# Mutating an antibody against Csx16

An arginine sits on a loop of Csx16, a CRISPR-associated protein from Piscirickettsiaceae, between a helix and a strand. With a glutamate a few residues away on either side, it marks the site facing our antibody fragment.

Target: MSTLLVTRHVGTIDWLERQGFRVEKVLQHLDIDSVLTGDKVVGNLPIQLAAEVCEKGGRYFHLEVAVPFEYRGKELSAELLDEFNAQISEFKITRVVDGA

Starting antibody: VH: EVQLQESGPSLVKPSQTLSLTCSVTGDKISDSRYSWIRKFPGNKLEYMGYILALDYKRYHPSLKSRISITRDTSKNQYYLQLNSVTTEDTATYYCASSALYVWGAGTTVTVSS VL: DIVLTQSPATLSVTPGDSVSLSCRASQSIRDALHWYQQKSHESPRLLIKYASTLESGIPSRFSGSGSGTDFTLSINSVETEDFGMYFCQQDFFGLATFGGGTKLEIK

Structure prediction before any mutation:
């Protein structure tokens, strides 16, 4: 069981470590076939990929932050993420089967 | 299978810099957390710090002014540098993989004039 | 820093005895407590992760319990290969820290 972070940003690593998440691996792109039951996946995944994490018995945690307009596109430090009230929420995401 | 092996000098003089290498096989060090731990005479263990992706690093506060952990992803190696050593830095040094599941065999470093 | 206090410092036992080793944390670490064995001239070996989960390949005579601040490693019917040092380790917050260890030795 591991905590996998999907990000390209060092500020996100720093912020998560401060929240008590032990980040074991950082990936730019999640390989869904490598997700094991009980793994924690943190990031901003597309909904369909997040649903696949949950389907494999993984736990998906979504990083939420309201980035002010003047900071869009800039690298955010852990301090700035705190200032902008970044939050982590666990989601269970399930693809609804088409019952047609 | 992940395997780790420490290498470096076994004797360092006081005030010099201790430099150690950890060679990793079976995993790419660029993605995962890799740590340095030491065991003092008397069986006390100290977690010295780690390196992670994007060169994110975190060090034990008592060592922060003297320690550097770096890596070379092309060689799949990461390194410990400890400056201005004293006899109190005499210890067995271990490298360890993510979550400390796999440890190297350890290398004993004596700091003595 | 989160301080882990292990007791006793030394346990002297005869093979076949059952023993318990204690690890106490200076603040709640929930279940983020791990147990390692280290024999002479070897590197540490993970036995128990997250207080109670037995690592693959570790004999079932080893078990762990506890949460919060009080944790126990139990060895049911000690075998001769079990003698050595035992360390607890936390990774709940900040950098990992280790307990001072318990030496398990033959009586």
């Amino acid at each position: 069981m591991s905590t996998l972070l999907v990000t390209r940003h060092v500020g996100t690593i720093d912020w998560l470590e401060r929240q008590g998440f032990r980040v074991e691996k950082v990936l730019q792109h999640l390989d869904i076939d490598s997700v094991l039951t009980g793994d924690k996946v943190v990031g901003n995944l597309p909904i369909q990929l997040a649903a696949e994490v949950c389907e494999k018995g993984g736990r998906y945690f979504h990083l939420e932050v309201a980035v002010p307009f003047e900071y869009r596109g800039k690298e955010l430090s852990a301090e700035l993420l705190d200032e902008f009230n970044a939050q982590i929420s666990e989601f269970k995401i399930t693809r609804v089967v088409d019952g047609a | 299978e992940v395997q780790l092996q420490e290498s470096g000098p076994s004797l360092v003089k006081p005030s010099q810099t201790l430099s150690l290498t950890c060679s990793v096989t079976g995993d790419k060090i660029s993605d995962s957390r890799y740590s340095w731990i030491r065991k003092f005479p008397g069986n006390k263990l100290e977690y010295m710090g780690y390196i992670l992706a994007l060169d994110y690093k975190r060090y034990h506060p008592s060592l922060k002014s003297r320690i550097s952990i770096t890596r070379d992803t092309s060689k799949n190696q990461y390194y410990l540098q400890l400056n201005s050593v004293t006899t109190e830095d005499t210890a067995t040094y271990y490298c360890a993989s993510s979550a400390l599941y796999v440890w190297g065999a350890g290398t004993t470093v004596t700091v003595s004039s | 820093d989160i301080v882990l206090t292990q007791s006793p410092a030394t346990l002297s036992v005869t093979p076949g005895d059952s023993v318990s080793l204690s690890c106490r944390a200076s603040q709640s670490i929930r279940d983020a407590l791990h147990w390692y064995q280290q024999k002479s001239h070897e590197s540490p070996r993970l036995l128990i992760k997250y207080a109670s989960t037995l690592e693959s390949g570790i004999p079932s005579r080893f078990s762990g319990s506890g949460s919060g601040t009080d944790f126990t490693l139990s060895i049911n019917s000690v075998e001769t290969e079990d003698f050595g040092m035992y360390f607890c380790q936390q990774d709940f917050f900040g950098l990992a820290t280790f307990g001072g260890g318990t030496k398990l030795e033959i009586k």

Every structure here is computed, and every effect on binding is estimated from those models, not measured. Antibody residues carry VH or VL and are numbered sequentially along each chain; the others belong to the target. Each mutant is built on, and compared with, the best so far: the working design.

## VH Tyr56Leu

Can leucine replace VH Tyr56, which lies against Val10, Ile13, Asp14 and Glu17 on the target helix and hydrogen-bonds to Asp14? Predicted affinity falls sharply. Leucine reaches only Ile13, probably because it lacks both the broad ring and the hydroxyl.

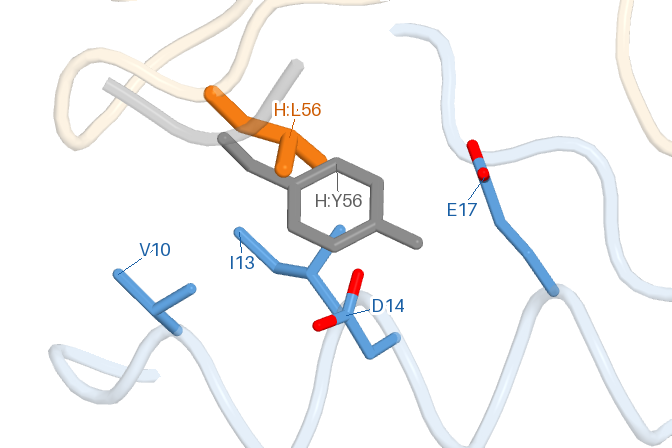
VH Tyr56Leu, with the old side chain gray, the new one orange, and target Val10, Ile13, Asp14 and Glu17 blue. The close-ups each come from a single predicted structure, whose polar contacts are dashed; the description keeps to bonds found in a majority of the models.

## VL Phe92Tyr

VL Phe92 only grazes Gly20 and Arg22, so what does adding a hydroxyl do? Predicted affinity hardly moves. Tyrosine just brushes Gly20, apparently too peripheral to matter, and the starting antibody remains the working design.

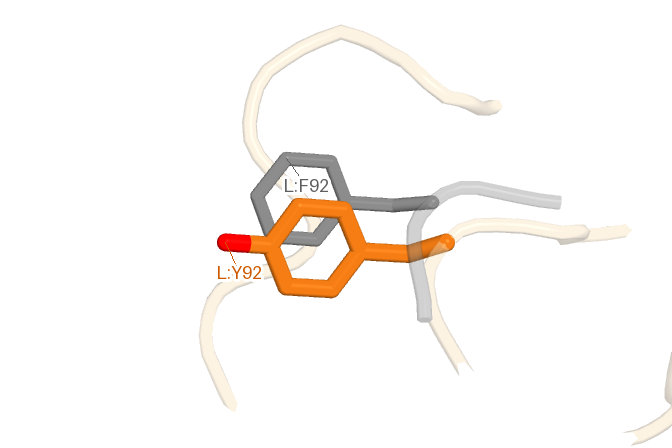
VL Phe92Tyr, with no target residue near enough to draw.

## VH Ala99Leu, VL Phe92Tyr and VL Phe93Lys

VH Ala99 and VL Phe93 hydrogen-bond through their backbones to Glu24 and Arg22, respectively. What if they become leucine and lysine, alongside VL Phe92Tyr? The combination is predicted to strengthen binding and becomes the working design.

The leucine rests against Arg22 and Glu24, the lysine meets Gln19, and the tyrosine stays marginal. Elsewhere, VH Asp27 gains a salt bridge to Lys25 while VH Arg33 loses its bridge to Glu24. The new packing may outweigh the lost bonds, but no single mutation can take the credit.

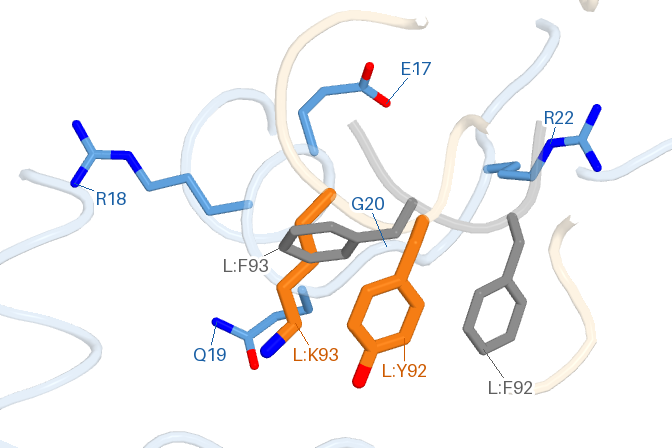
VL Phe93Lys and VL Phe92Tyr near target Gln19, Gly20 and Arg22.

## VH Leu52Asp, VH Tyr56His and VL Gly94Arg

VH Leu52 touches Val26, VH Tyr56 covers the helix, and VL Gly94 skims Glu17. How do more polar residues fare here? Predicted affinity drops steeply, and the model cannot place the antibody reliably. Putting a charge beside hydrophobic Val26 is one plausible cost.

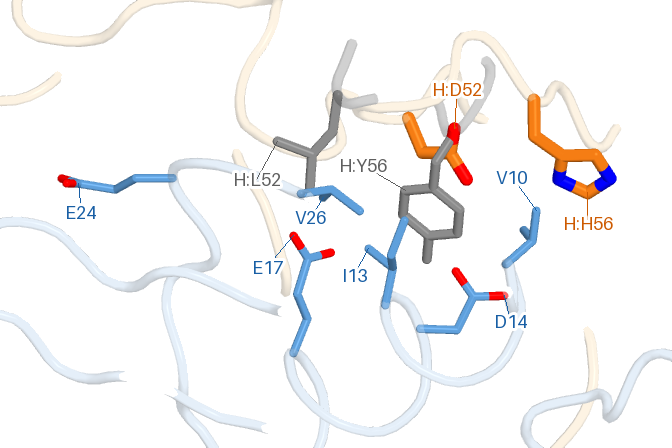
VH Tyr56His and VH Leu52Asp with target Ile13, Asp14, Glu17 and Val26.

## VL Asp91Glu

Does a longer acid make a difference at VL Asp91, which scarcely reaches Arg22? Predicted affinity stays level, so aspartate remains. Glutamate does lie against Arg22 and form a salt bridge, but the cost of shedding water and ordering a flexible side chain may cancel the gain.

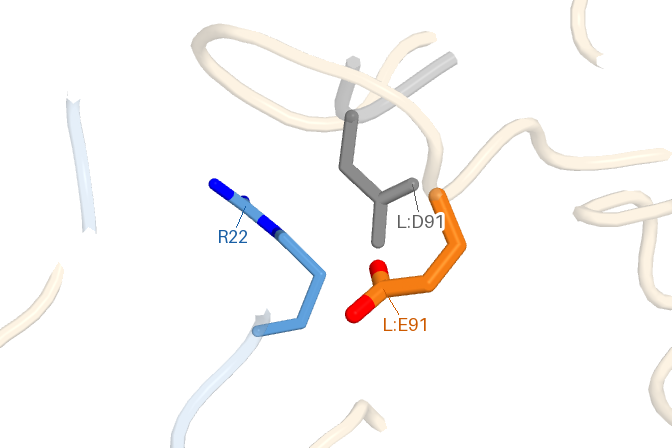
VL Asp91Glu beside target Arg22.

## VH Tyr56Leu in a new background

VH Tyr56 still spans the helix and bonds to Asp14. Does leucine behave differently in the current working design? Again it is predicted to weaken binding greatly. It touches only Ile13, and a new salt bridge from VH Arg58 to Asp14 apparently cannot make up for the tyrosine.

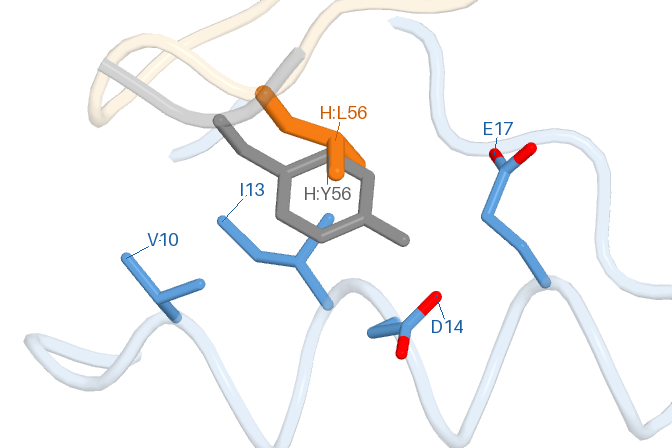
VH Tyr56Leu against target Val10, Ile13, Asp14 and Glu17.

## VH Arg33Leu

VH Arg33 forms a salt bridge with Glu17, hydrogen-bonds to the backbone of Val23, and pairs backbone to backbone with Glu24. What happens with leucine? Predicted affinity falls a long way.

Leucine keeps the backbone pairing and leans on Glu24, but the links to Glu17 and Val23 vanish, as does the hydrogen bond from VH Tyr50 to Glu17. Arginine seems to organize a polar network that a hydrocarbon cannot support.

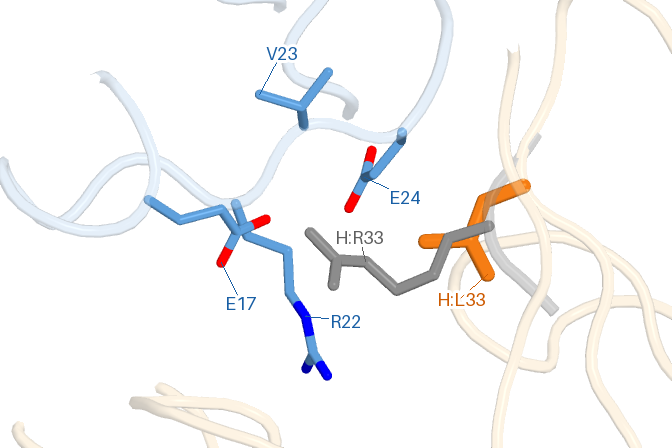
VH Arg33Leu among target Glu17, Arg22, Val23 and Glu24.

## VH Ala53Pro

How does proline suit the place where VH Ala53 meets Val26 on the target strand? Predicted affinity rises, and the mutation joins the working design. Proline keeps the Val26 contact, while VH Leu52 shifts from Val26 to Glu17 and VH Leu54 picks up Val10. Its ring restricts the backbone, which may hold this loop in a shape that fits the helix.

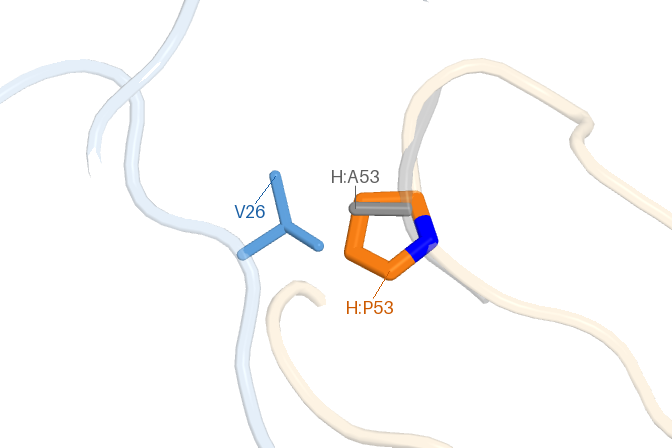
VH Ala53Pro next to target Val26.

## VH Leu54Gln, VL Asp91Val and VL Gly94Arg

VH Leu54 nestles among Arg8, His9, Val10 and Ile13, while the backbones of VL Asp91 and VL Gly94 hydrogen-bond to Arg22. What follows from changing all three? The mutant is predicted to weaken binding severely and yields no dependable arrangement. Lost hydrophobic packing or a positive charge near Arg22 could be responsible.

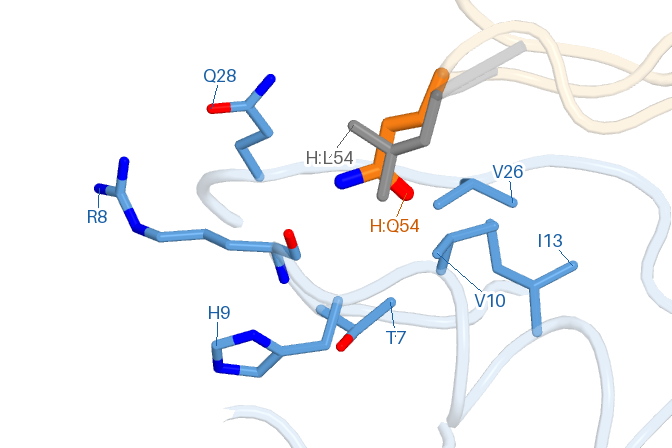
VH Leu54Gln, laid onto the earlier design's pose, with target Arg8, His9, Val10 and Ile13.

## VH Asp31Gly, VH Tyr56Trp and VH Tyr101Val

VH Asp31 pairs with the Val26 backbone and touches Leu27, and VH Tyr101 rests on Glu24. What if both shrink while VH Tyr56, on the helix, grows? The result is a large fall in predicted affinity.

Glycine keeps the backbone bond but loses Leu27, and valine makes no lasting contact. Tryptophan covers the same helix residues without the Asp14 hydrogen bond. Any of these losses may contribute, despite new salt bridges elsewhere.

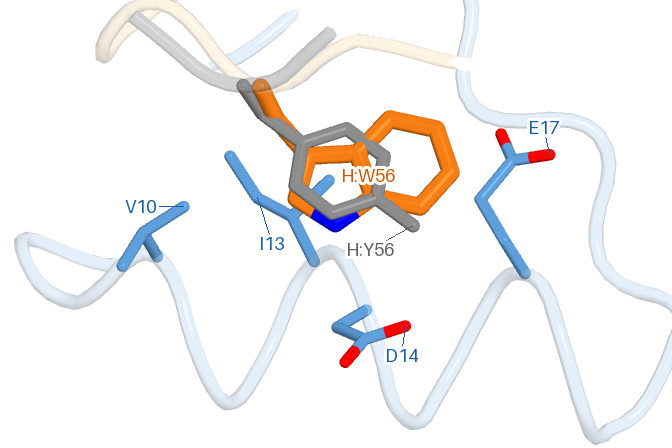
VH Tyr56Trp over target Val10, Ile13, Asp14 and Glu17.

## VH Lys28Ser, VH Asp55Glu and VL Asp91Glu

Neither VH Lys28 nor VH Asp55 touches the target consistently, whereas the VL Asp91 backbone bonds to Arg22. Does mutating them together matter? Predicted affinity is essentially unchanged, and none is kept. The VH positions stay out of contact, and the glutamate trades the backbone bond for packing and a salt bridge with Arg22, seemingly an even exchange.

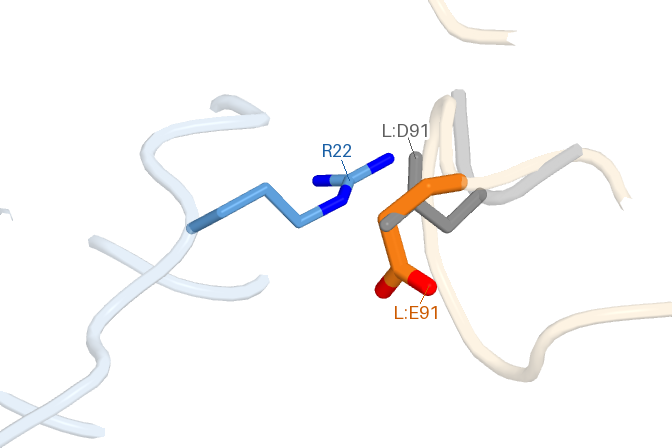
VL Asp91Glu facing target Arg22.

## VH Pro53Val

Can valine, also compact and hydrophobic, stand in for VH Pro53 against Val26? It is predicted to weaken binding substantially. Valine still touches Val26, but VH Leu52 moves from Glu17 back to Val26. These contacts hardly explain so large an effect, which suggests that loop shape matters here.

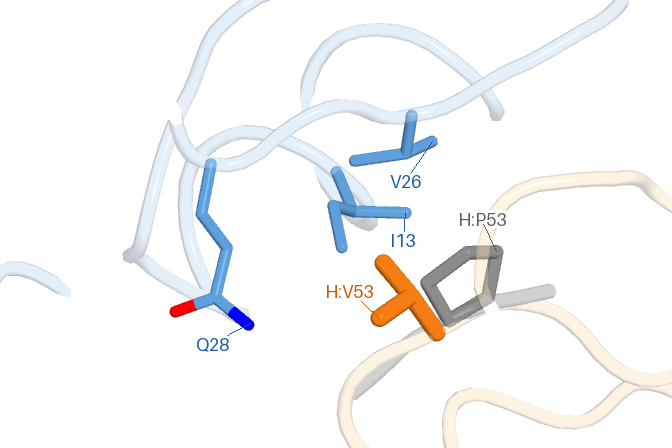
VH Pro53Val with target Ile13, Val26 and Gln28.

## VH Arg33Asp

VH Arg33 bridges to Glu17 but also lies near positively charged Arg22. What does reversing its charge do? Predicted affinity plunges, leaving no trustworthy model of the complex. A short acid probably cannot reproduce the arginine's bonds and may be repelled by Glu17 and Glu24.

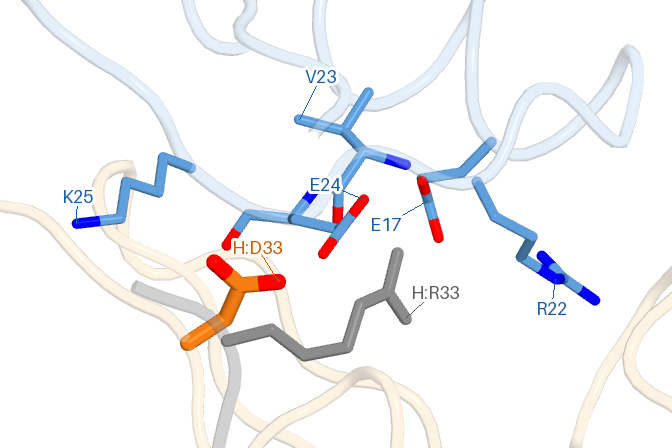
VH Arg33Asp, laid onto the earlier design's pose, near target Glu17, Arg22 and Glu24.

## VL Asp91Glu in a new background

With VH Pro53 in place and the VL Asp91 backbone bonded to Arg22, what does glutamate do alone? Predicted affinity holds steady, and the working design is unchanged. The salt bridge to Arg22 returns in place of the backbone bond, again with no apparent net benefit.

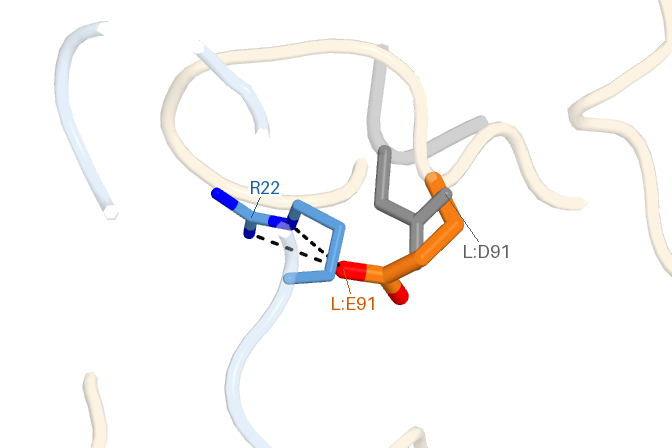
VL Asp91Glu and target Arg22.

## VH Ser32Tyr

VH Ser32 makes only glancing contact with Glu24 and Lys25. How does a large aromatic side chain do there? Predicted affinity falls. Both the tyrosine and VH Asp31 now lie against Lys25, so the contacts do not explain the decline; perhaps the bulk strains the loop that pairs with the target backbone.

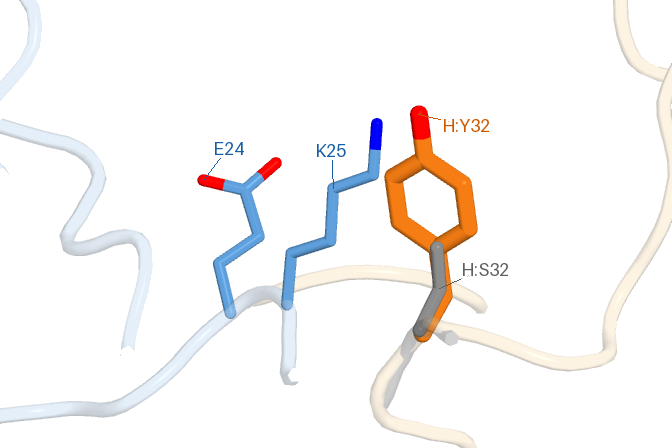
VH Ser32Tyr beside target Glu24 and Lys25.

## VH Arg33Ile, VH Leu54Glu and VH Tyr56Lys

VH Arg33 holds Glu17, while VH Leu54 and VH Tyr56 share Val10 and Ile13. What if the first loses its charge and the others become charged? This is predicted to weaken binding drastically, and the antibody's placement becomes uncertain. The likely problem is mismatched chemistry, with hydrocarbon facing an acid and charges facing a hydrophobic patch.

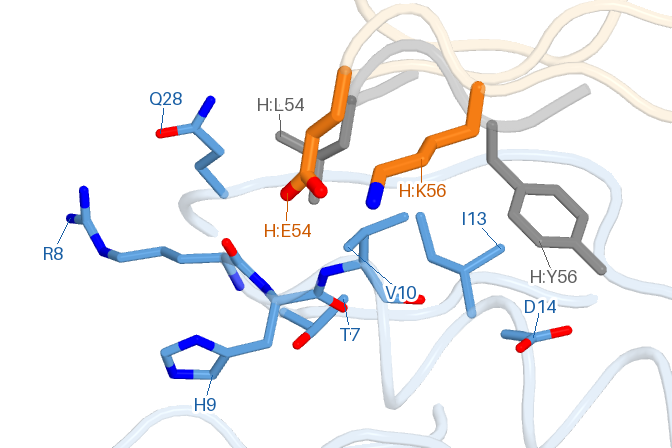
VH Tyr56Lys and VH Leu54Glu, laid onto the earlier design's pose, with target Arg8, Val10, Ile13 and Asp14.

## VH Leu99Thr, VL Asp91Gly and VL Tyr92Arg

VH Leu99 lies against Arg22 and Glu24, VL Asp91 bonds to Arg22, and VL Tyr92 grazes Gly20 and Arg22. How does the target loop respond to replacing them? Predicted affinity falls heavily.

Threonine keeps only Glu24, glycine scarcely reaches Arg22, and the new arginine brushes Gly20. VH Ser98 also loses its hydrogen bond to Glu24. A looser hold on this loop probably outweighs the contacts gained elsewhere.

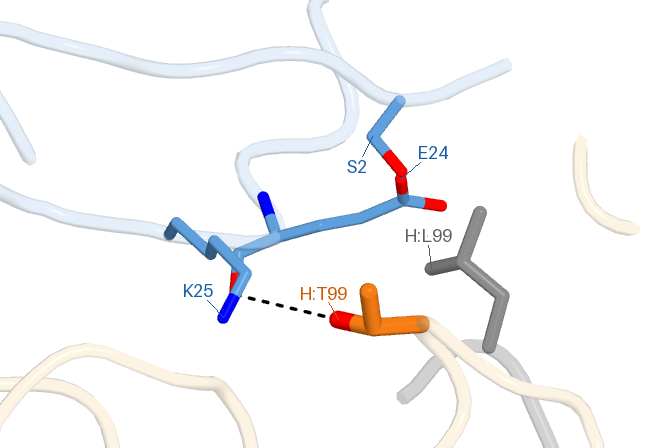
VH Leu99Thr, with the old binder laid onto the new pose, near target Ser2, Glu24 and Lys25.

## VH Leu54Lys, VL Asp91Arg and VL Gly94Trp

What if lysine replaces VH Leu54, which touches Arg8, His9, Val10 and Ile13, while larger residues replace the VL pair bonded to Arg22? Predicted affinity ends up far lower, with no convincing complex. Positive charges near Arg8 and Arg22 may be repelled, and tryptophan may not fit where glycine does.

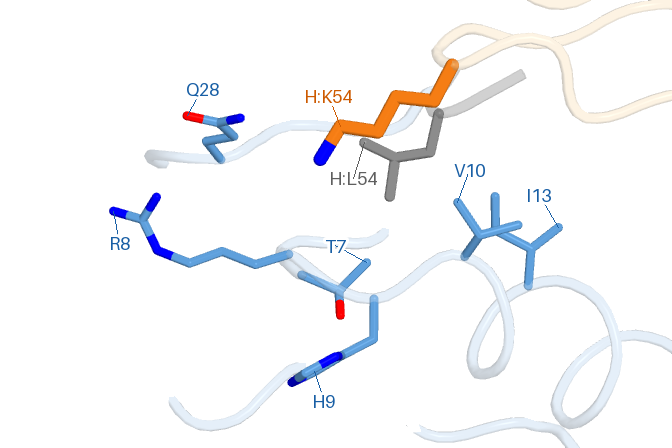
VH Leu54Lys among target Arg8, His9, Val10 and Ile13.

## What Csx16 wants from a binder

The best design carries VH Ala53Pro, VH Ala99Leu, VL Phe92Tyr and VL Phe93Lys. Its interface is modelled with confidence, and its predicted affinity is far above the starting antibody's.

Final antibody: VH: EVQLQESGPSLVKPSQTLSLTCSVTGDKISDSRYSWIRKFPGNKLEYMGYILPLDYKRYHPSLKSRISITRDTSKNQYYLQLNSVTTEDTATYYCASSLLYVWGAGTTVTVSS VL: DIVLTQSPATLSVTPGDSVSLSCRASQSIRDALHWYQQKSHESPRLLIKYASTLESGIPSRFSGSGSGTDFTLSINSVETEDFGMYFCQQDYKGLATFGGGTKLEIK

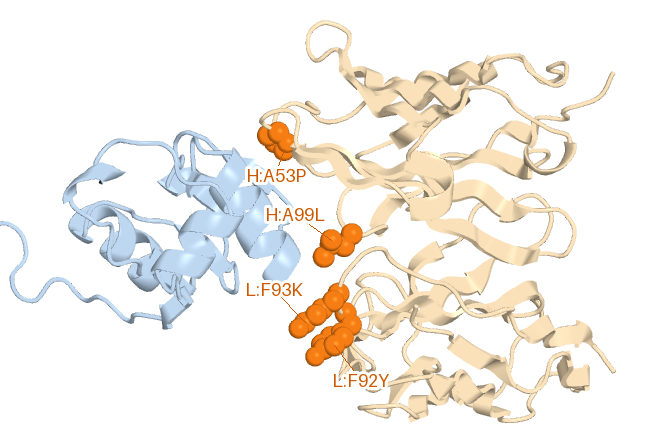
The final complex, with the target pale blue, the antibody pale orange and the mutated side chains as orange spheres.

On the target helix, the predictions favor a hydrophobic side chain like VH Leu54 over Val10 and Ile13, and a ring with a hydroxyl for Asp14, as VH Tyr56 supplies. Glu17 is best met by the long, positive VH Arg33, supported by VH Tyr50. At the strand, they favor rigid VH Pro53 against Val26 and backbone pairing through VH Asp31.

Around Arg22 and Glu24, the favored design combines hydrogen bonds from VH Ser98 and the backbones of VL Asp91 and VL Gly94 with packing from VH Leu99 and VH Tyr101. The case for those packing residues, VH Leu54 and VL Gly94 is less direct, since they change only in combined mutants.

The predictions argue against removing the charge of VH Arg33, replacing VH Tyr56, putting valine at VH position 53 or adding bulk at VH Ser32. More tentatively, they disfavor charges over the hydrophobic patch and extra positive charge beside Arg22. An added contact, even a salt bridge, does not by itself raise predicted affinity.